User: How can an antibody cover a hydrophobic patch while also satisfying the acidic side chains around it, which are costly to pull out of water? That is the problem at this site on a DUF3781 domain-containing protein from Chryseobacterium.

Target: MKKNSNTSPELIALTGKTKKEIISILGNKYSENPEGSMIYATRIFFTTKKMFIIFNDHDIVEIVYTE

Starting antibody Fv: VH: QVQLVQSGAEVKKPGASVKVSCKASGYKRSLYFINWVRQAPGQGLEWMGWIIPSVGKTYYAQKVQGRVTMTADTSTSTAYMDLRSLRSDDTAVYYCARGRVRNGGFSLDVWGQGTTVTVSS VL: DIVMTQTPLSLSVTPGQPASISCKSSQSLLNVKGVNLLYWYLQKPGQPPQLLIYEASNRASGVPDRFSGSGSGTDFTLKISRVEAEDVGIYYCMQSLQMPATFGQGTKVEIK

Here is the predicted structure of the unmutated complex.
């Protein structure tokens, strides 16, 4: 689990949110896995940082995984 | 309602491998966080590890590290636990369980029926 | 690894009487959010375990209110206010604060 110590007003806890709410917070520039998890990617220098938004069986974000 | 249905009982000799399947049914995304727990005869519960299928991330208990592989096929909603180099003390009922993540921890809120694995010479 | 110690290991209860099970952890289970990552399960005869209590004191969906969990840090208690025949089985506490997740040895509850 990767920690980001930078806290801004726009950085909100993402667990407990719907897909629509995630798009409202993070925007619509994402890709999707076949099972519906969302991937937000940012290129930093020569590396790509990925954030995975993983939904539970009620379509609510339950796991946020960053690599 | 989510159900986890496991493959049938297995009898193995020491040194063999076993692969237990765990199929999730009921709703989409039922296979998002799967844990494996075993129970030797007359004994308590022993957590073996978990998998997050969408990213392929696993975590294995040290006691089984090196002998276990947990995988998943999201297209069939099926998780697998492969245990190799079996020993007689691997004789147990193997459970898959759905983990529910909250507040930095998890509960195991839905369990499969269990798969009995007997390792005897 | 965090060691979970349950007492008693066996309990024989007259129907309608209360039961109390202790679980002690080798380290505090209170995380940085102020939540105790302690869980209780019941394994009825011939069945897989089922979740009773999450985060020390919250009943899982469908669990009767005669079950209650309490405690914090290293000392936790599961209480059954009036034991019924369907409550027979083995009760386990579990922690998920640190990997590996670990269980107590179990407490067998029987009706006498």

Expert: It needs nonpolar surface for the target's strand residues F52, I54, I63 and Y65, and polar partners for E35, D57 and E62. Every structure and binding outcome here is computed, and none is measured. Antibody residues are marked heavy or light, and the others are the target's. Numbering is sequential along each chain. Each trial is compared with the parent sequence, the best design so far.

User: Heavy R100, in CDR-H3, forms salt bridges with D57 and E62. Which better describes the heavy R100N variant: a stronger binder than the parent sequence, or a weaker one?

Expert: A weaker one, by prediction, with no reliable bound arrangement. Asparagine is short and neutral, so it probably cannot replace arginine beside these carboxylates.

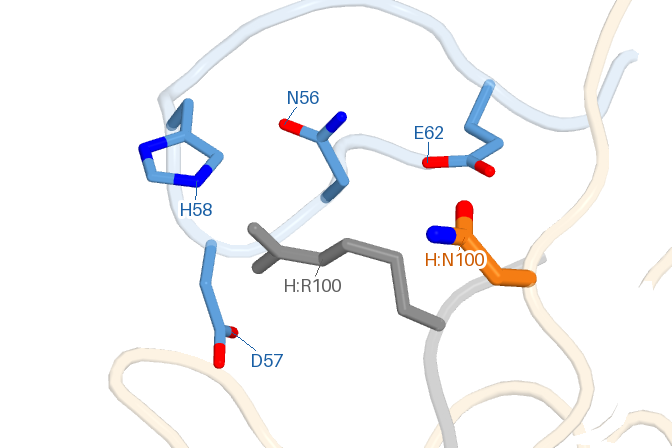
Heavy R100N, with the old side chain gray, the new one orange, and target N56, D57, H58 and E62 blue. Only one of the repeated predictions is pictured each time, with dashes for its possible hydrogen bonds; the text follows the consensus of the predictions, so the two can differ.

User: Heavy R29, in CDR-H1, hydrogen-bonds to the E35 backbone, rests on F55 and pairs with D59. Assess whether heavy R29N/R100S, which also replaces the arginine beside D57 and E62, damages binding.

Expert: It does; predicted binding suffers, and the antibody's placement is uncertain. Removing positive charges from an acidic interface is a plausible cause, though neither mutation is isolated.

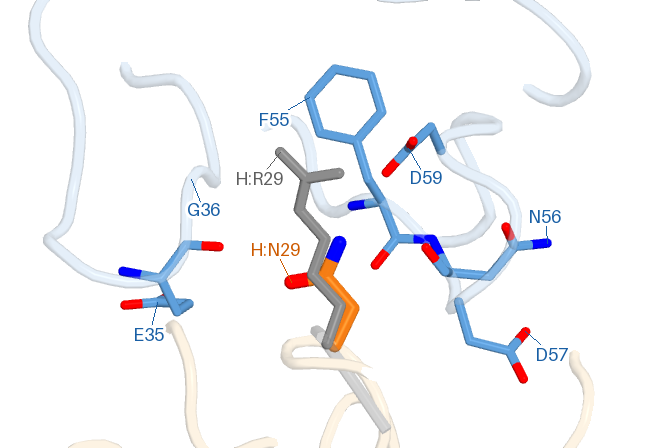
Heavy R29N, overlaid on the parent's pose, near target E35, F55 and D59.

User: In CDR-H2, heavy V55 touches F52 and Y65, and heavy K57 lies against Y65. How does heavy V55W/K57S affect the thermodynamic favourability of binding?

Expert: It goes down in the model, and no convincing complex emerges. Tryptophan may crowd the aromatic rings, or serine may give up useful contact with Y65.

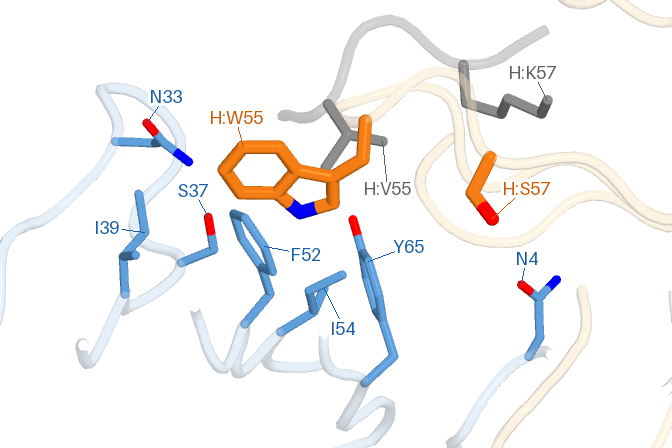
Heavy V55W/K57S near target F52, I54 and Y65.

User: Heavy Y32, in CDR-H1, contacts N56 and hydrogen-bonds to E62, while heavy I52, in CDR-H2, meets I63. Evaluate heavy Y32F/I52V: better binder, worse binder, or equivalent?

Expert: Worse binder, as computed. One mutation removes a hydroxyl and the other a methyl group, but the bound geometry is unresolved and either loss could be responsible.

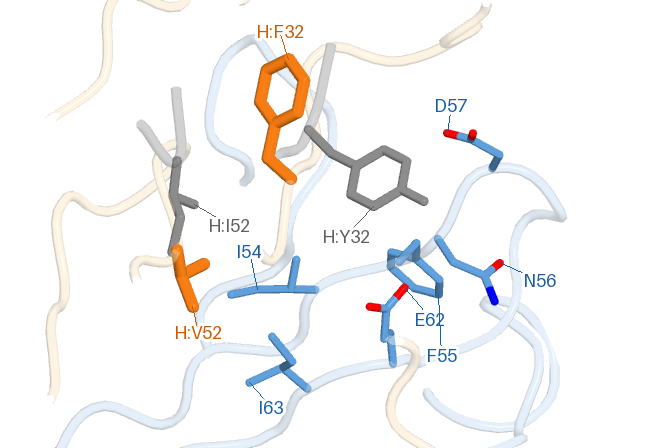
Heavy Y32F/I52V near target N56, E62 and I63.

User: Heavy R100K keeps a positive charge where arginine meets D57 and E62. Is binding impaired?

Expert: Yes, it is predicted to be impaired, with no dependable docking. Since asparagine also fares worse, the position seems to need arginine's reach or its broad hydrogen-bonding group as well as charge.

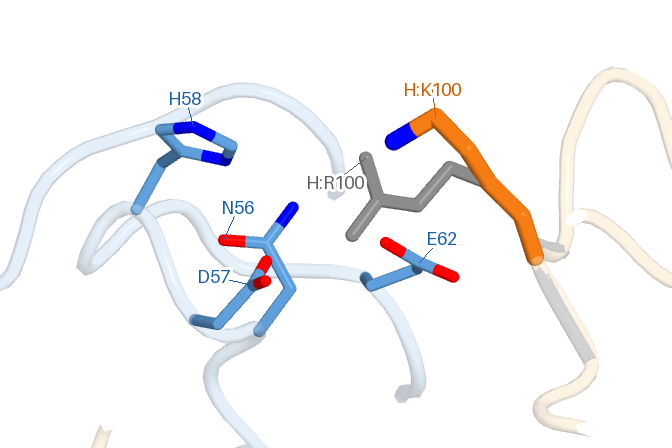
Heavy R100K, overlaid on the parent's pose, near target D57 and E62.

User: Heavy R29E reverses the charge next to E35, F55 and D59. Is this variant worse at binding than the parent sequence?

Expert: Yes, it is expected to be worse. The model cannot place it securely, perhaps because glutamate repels D59 and nearby acids.

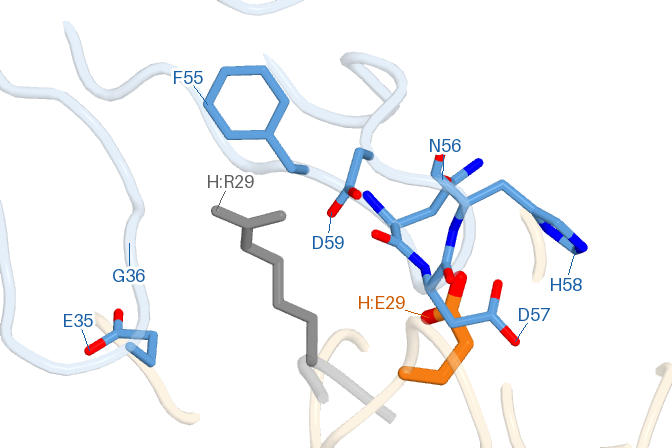
Heavy R29E, overlaid on the parent's pose, near target E35, F55 and D59.

User: Heavy R29P/S54T changes that same arginine and a CDR-H2 serine that touches E35. Is this a stronger binder or a weaker one?

Expert: A weaker one in the prediction, without a clear binding mode. Proline cannot reproduce arginine's polar contacts, and threonine adds bulk near E35; either might matter.

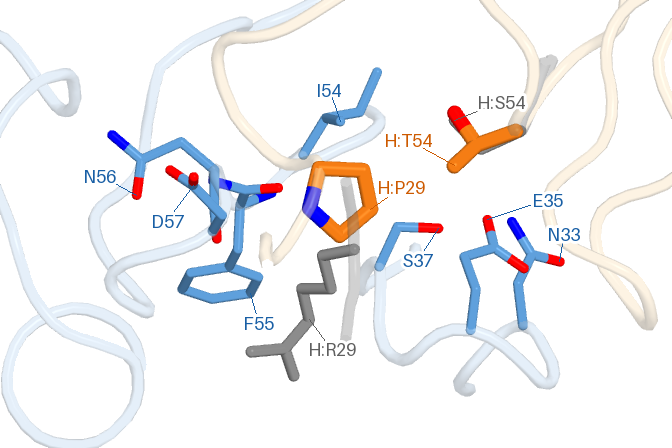
Heavy R29P/S54T, overlaid on the parent's pose, near target E35, S37 and F55.

User: Assess whether heavy V55W alone, replacing the valine against F52 and Y65, damages binding.

Expert: It does; modelled binding suffers, and the complex is again poorly defined. Tryptophan is unfavourable even with heavy K57 intact, probably because it is too large.

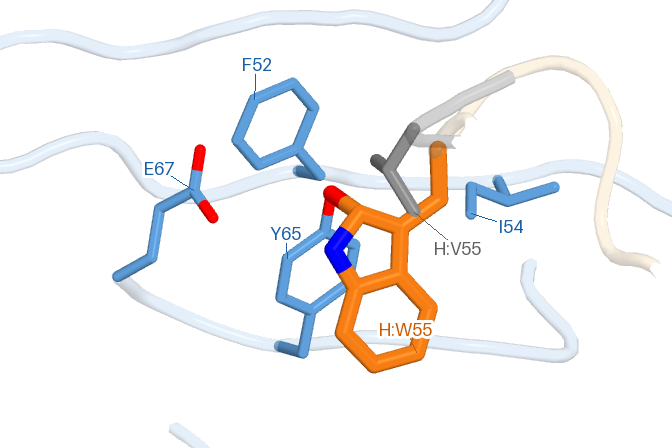
Heavy V55W near target F52, I54, Y65 and E67.

User: Heavy R29Y puts a ring where arginine contacts E35, F55 and D59. What happens to the favourability of binding?

Expert: It is computed to go down, leaving no trustworthy pose. Tyrosine could in principle lie against F55, but like asparagine, glutamate and proline it lacks the positive charge that seems useful here. The starting design remains the parent sequence.

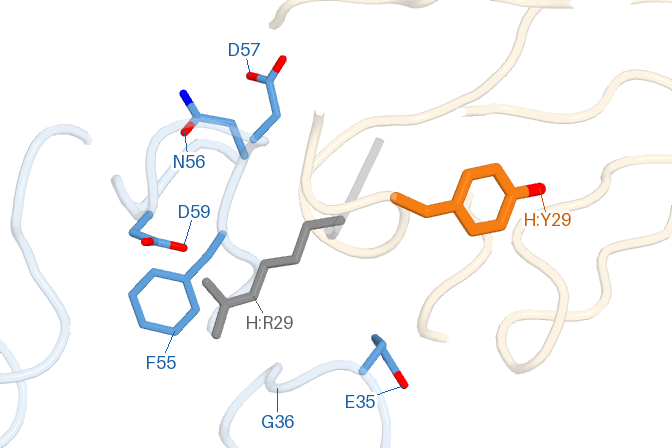
Heavy R29Y, overlaid on the parent's pose, near target E35, F55 and D59.

User: Heavy V55I extends the valine beside F52 and Y65 by one carbon. Better binder, worse binder, or equivalent?

Expert: Better binder, by prediction, and it becomes the parent sequence. Isoleucine touches the same rings and may fill the space more fully without tryptophan's bulk. The pose also shifts: heavy K28 gains packing and a backbone hydrogen bond with D57, plus a salt bridge to D59, while heavy R98 and R100 lose their bridges to D57.

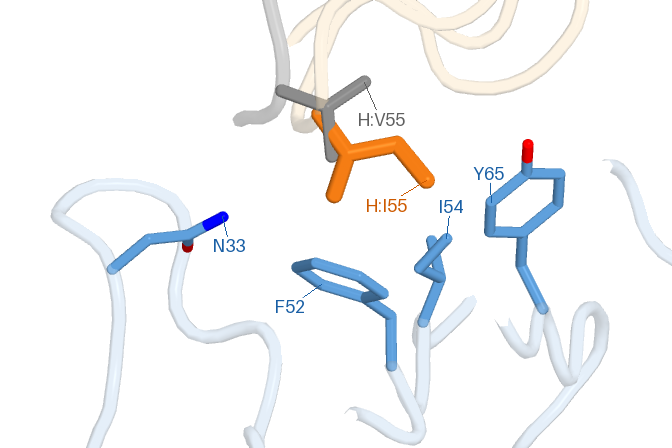
Heavy V55I near target F52, I54 and Y65.

User: Heavy G104, in CDR-H3, only grazes S5, N6 and I12. Is binding impaired by heavy G104N?

Expert: No, predicted binding is preserved, and the parent sequence stays. Asparagine finds no lasting partner. Heavy R98 and R100 regain their bridges to D57, while heavy K28 lets go of it and heavy R29 loses a hydrogen bond to the N56 backbone. These changes may roughly cancel.

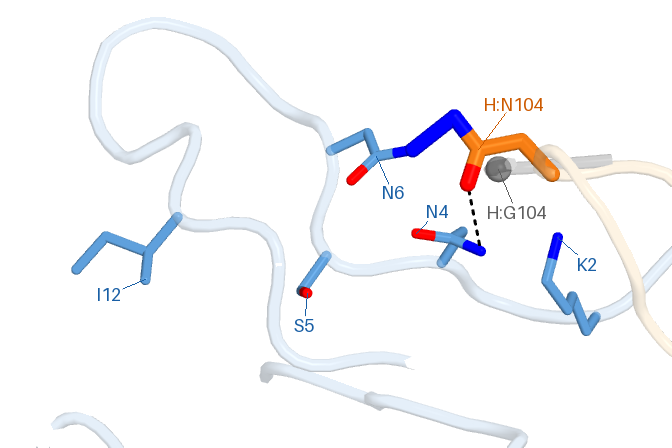
Heavy G104N near target S5, N6 and I12.

User: In CDR-H1, heavy Y27 now brushes D57, and heavy Y32 lies against N56 and E62. Is heavy Y27P/Y32P worse at binding than the parent sequence?

Expert: No, it is predicted to be better, and both mutations carry forward. Neither proline holds a steady contact here. Heavy K28 loses its hydrogen bond to D57 and bridge to D59, and heavy R29 its hydrogen bond to E35, so contacts do not explain the gain. Proline may stiffen the loop in a useful shape, but neither mutation can be credited alone.

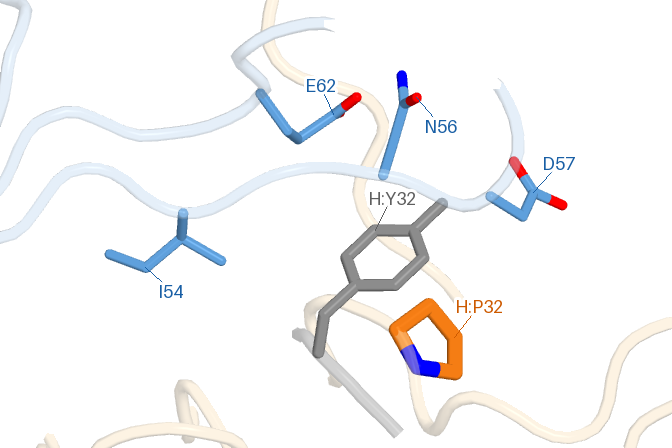
Heavy Y32P near target N56, D57 and E62.

User: Heavy G104 now skims N6 and I12. Which describes heavy G104A: stronger than the parent sequence, or weaker?

Expert: Weaker, as modelled, so glycine stays. Alanine makes only glancing contact with M1 and T7. Heavy W50 gains contact with K2, but heavy S54 loses a hydrogen bond to S37, and framework residue heavy T74 loses its hold on E35. Those indirect losses may be the cost; bulk alone is unlikely, since the larger asparagine is tolerated in the previous parent.

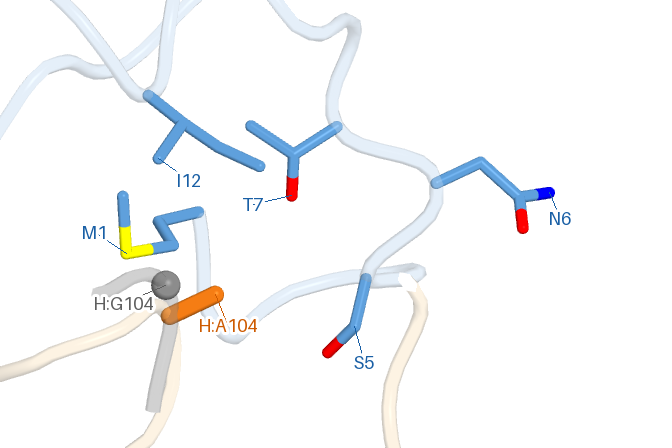
Heavy G104A near target M1, N6, T7 and I12.

User: Light K33, in CDR-L1, rests against I12. Assess whether light K33V damages binding.

Expert: It doesn't; computed binding improves, and the mutation is kept. Valine touches both P9 and I12 on the target's helix. A compact hydrophobic side chain probably suits that nonpolar surface better than flexible, charged lysine.

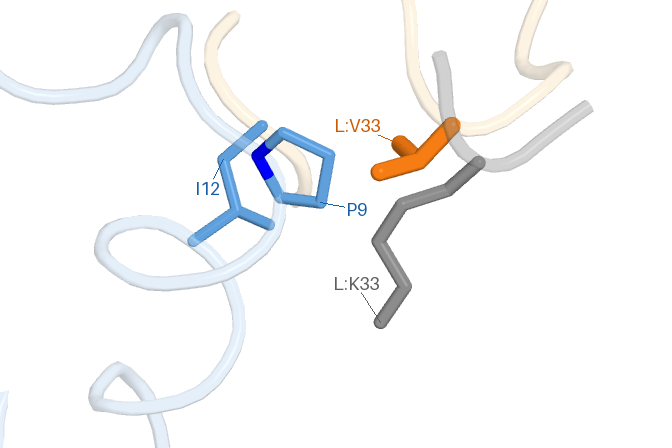
Light K33V near target P9 and I12.

User: Heavy I55 now sits against F52, I54 and Y65. How does heavy I55S affect the favourability of binding?

Expert: It goes down sharply in the prediction, with no credible bound structure, so isoleucine stays. Small, polar serine probably leaves this hydrophobic patch poorly covered. Together with tryptophan and valine, it suggests that both size and nonpolar character matter.

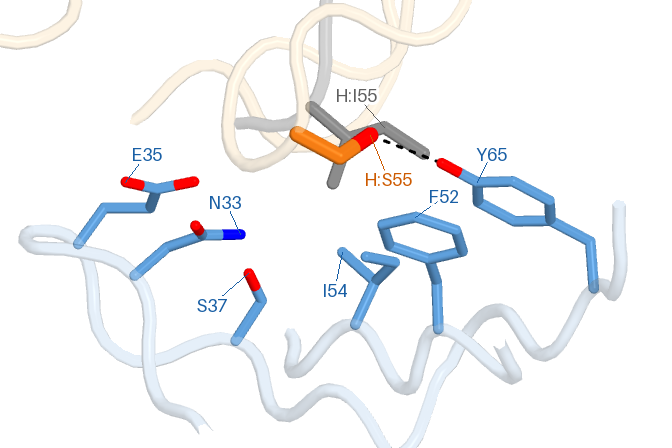
Heavy I55S near target F52, I54 and Y65.

User: Heavy F33, in CDR-H1, contacts I63. Evaluate heavy F33L: better, worse, or equivalent?

Expert: A better predicted binder, and the new parent sequence. Leucine touches M1 instead. Heavy I52 gains contact with I54, and heavy K28 lies against D57 and hydrogen-bonds to its backbone, although heavy R29 loses its bridge to D59. The smaller side chain may let neighbouring residues settle closer.

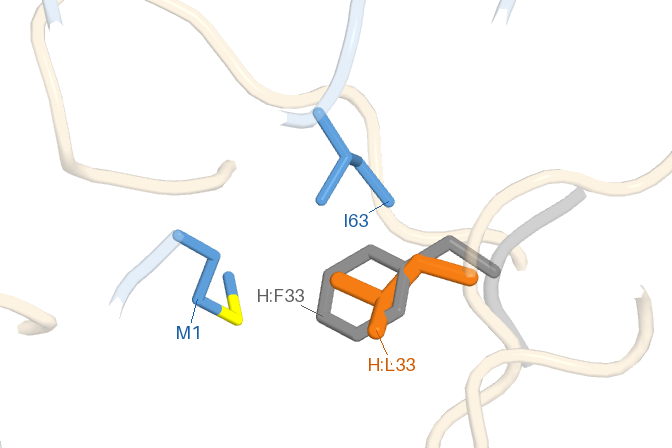
Heavy F33L near target M1 and I63.

User: Which design is best overall?

Expert: The one with heavy Y27P/Y32P/F33L/V55I and light K33V. It is predicted to bind far better than the start, with a confidently modelled interface in which heavy P32 now touches N56 and E62.

Its sequence: VH: QVQLVQSGAEVKKPGASVKVSCKASGPKRSLPLINWVRQAPGQGLEWMGWIIPSIGKTYYAQKVQGRVTMTADTSTSTAYMDLRSLRSDDTAVYYCARGRVRNGGFSLDVWGQGTTVTVSS VL: DIVMTQTPLSLSVTPGQPASISCKSSQSLLNVVGVNLLYWYLQKPGQPPQLLIYEASNRASGVPDRFSGSGSGTDFTLKISRVEAEDVGIYYCMQSLQMPATFGQGTKVEIK

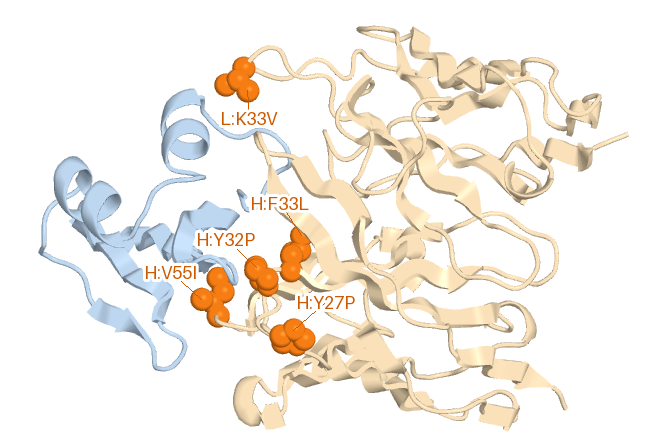
The whole final complex, with the target pale blue, the antibody pale orange, and side chains that differ from the start as orange spheres.

User: What does this target want from a binder?

Expert: The predictions favour medium-sized aliphatic side chains on its nonpolar surfaces: heavy I55 on F52, I54 and Y65, heavy I52 and V101 on I63, heavy L33 on M1, and light V33 on P9 and I12.

Around these, they favour positive or hydrogen-bonding partners for the acids. Heavy R100 and the heavy V101 backbone engage E62, heavy K57 pairs with E67, heavy K28 meets D57, and heavy S54 and T74 sit at E35. The prolines at heavy 27 and 32 are favoured as a pair.

They argue against tryptophan or serine at heavy 55, alanine at heavy 104, and replacing heavy R100, even with lysine. Keeping heavy R29 is prudent too: every replacement tried in the starting design fares worse, although its original polar contacts are absent from the final model.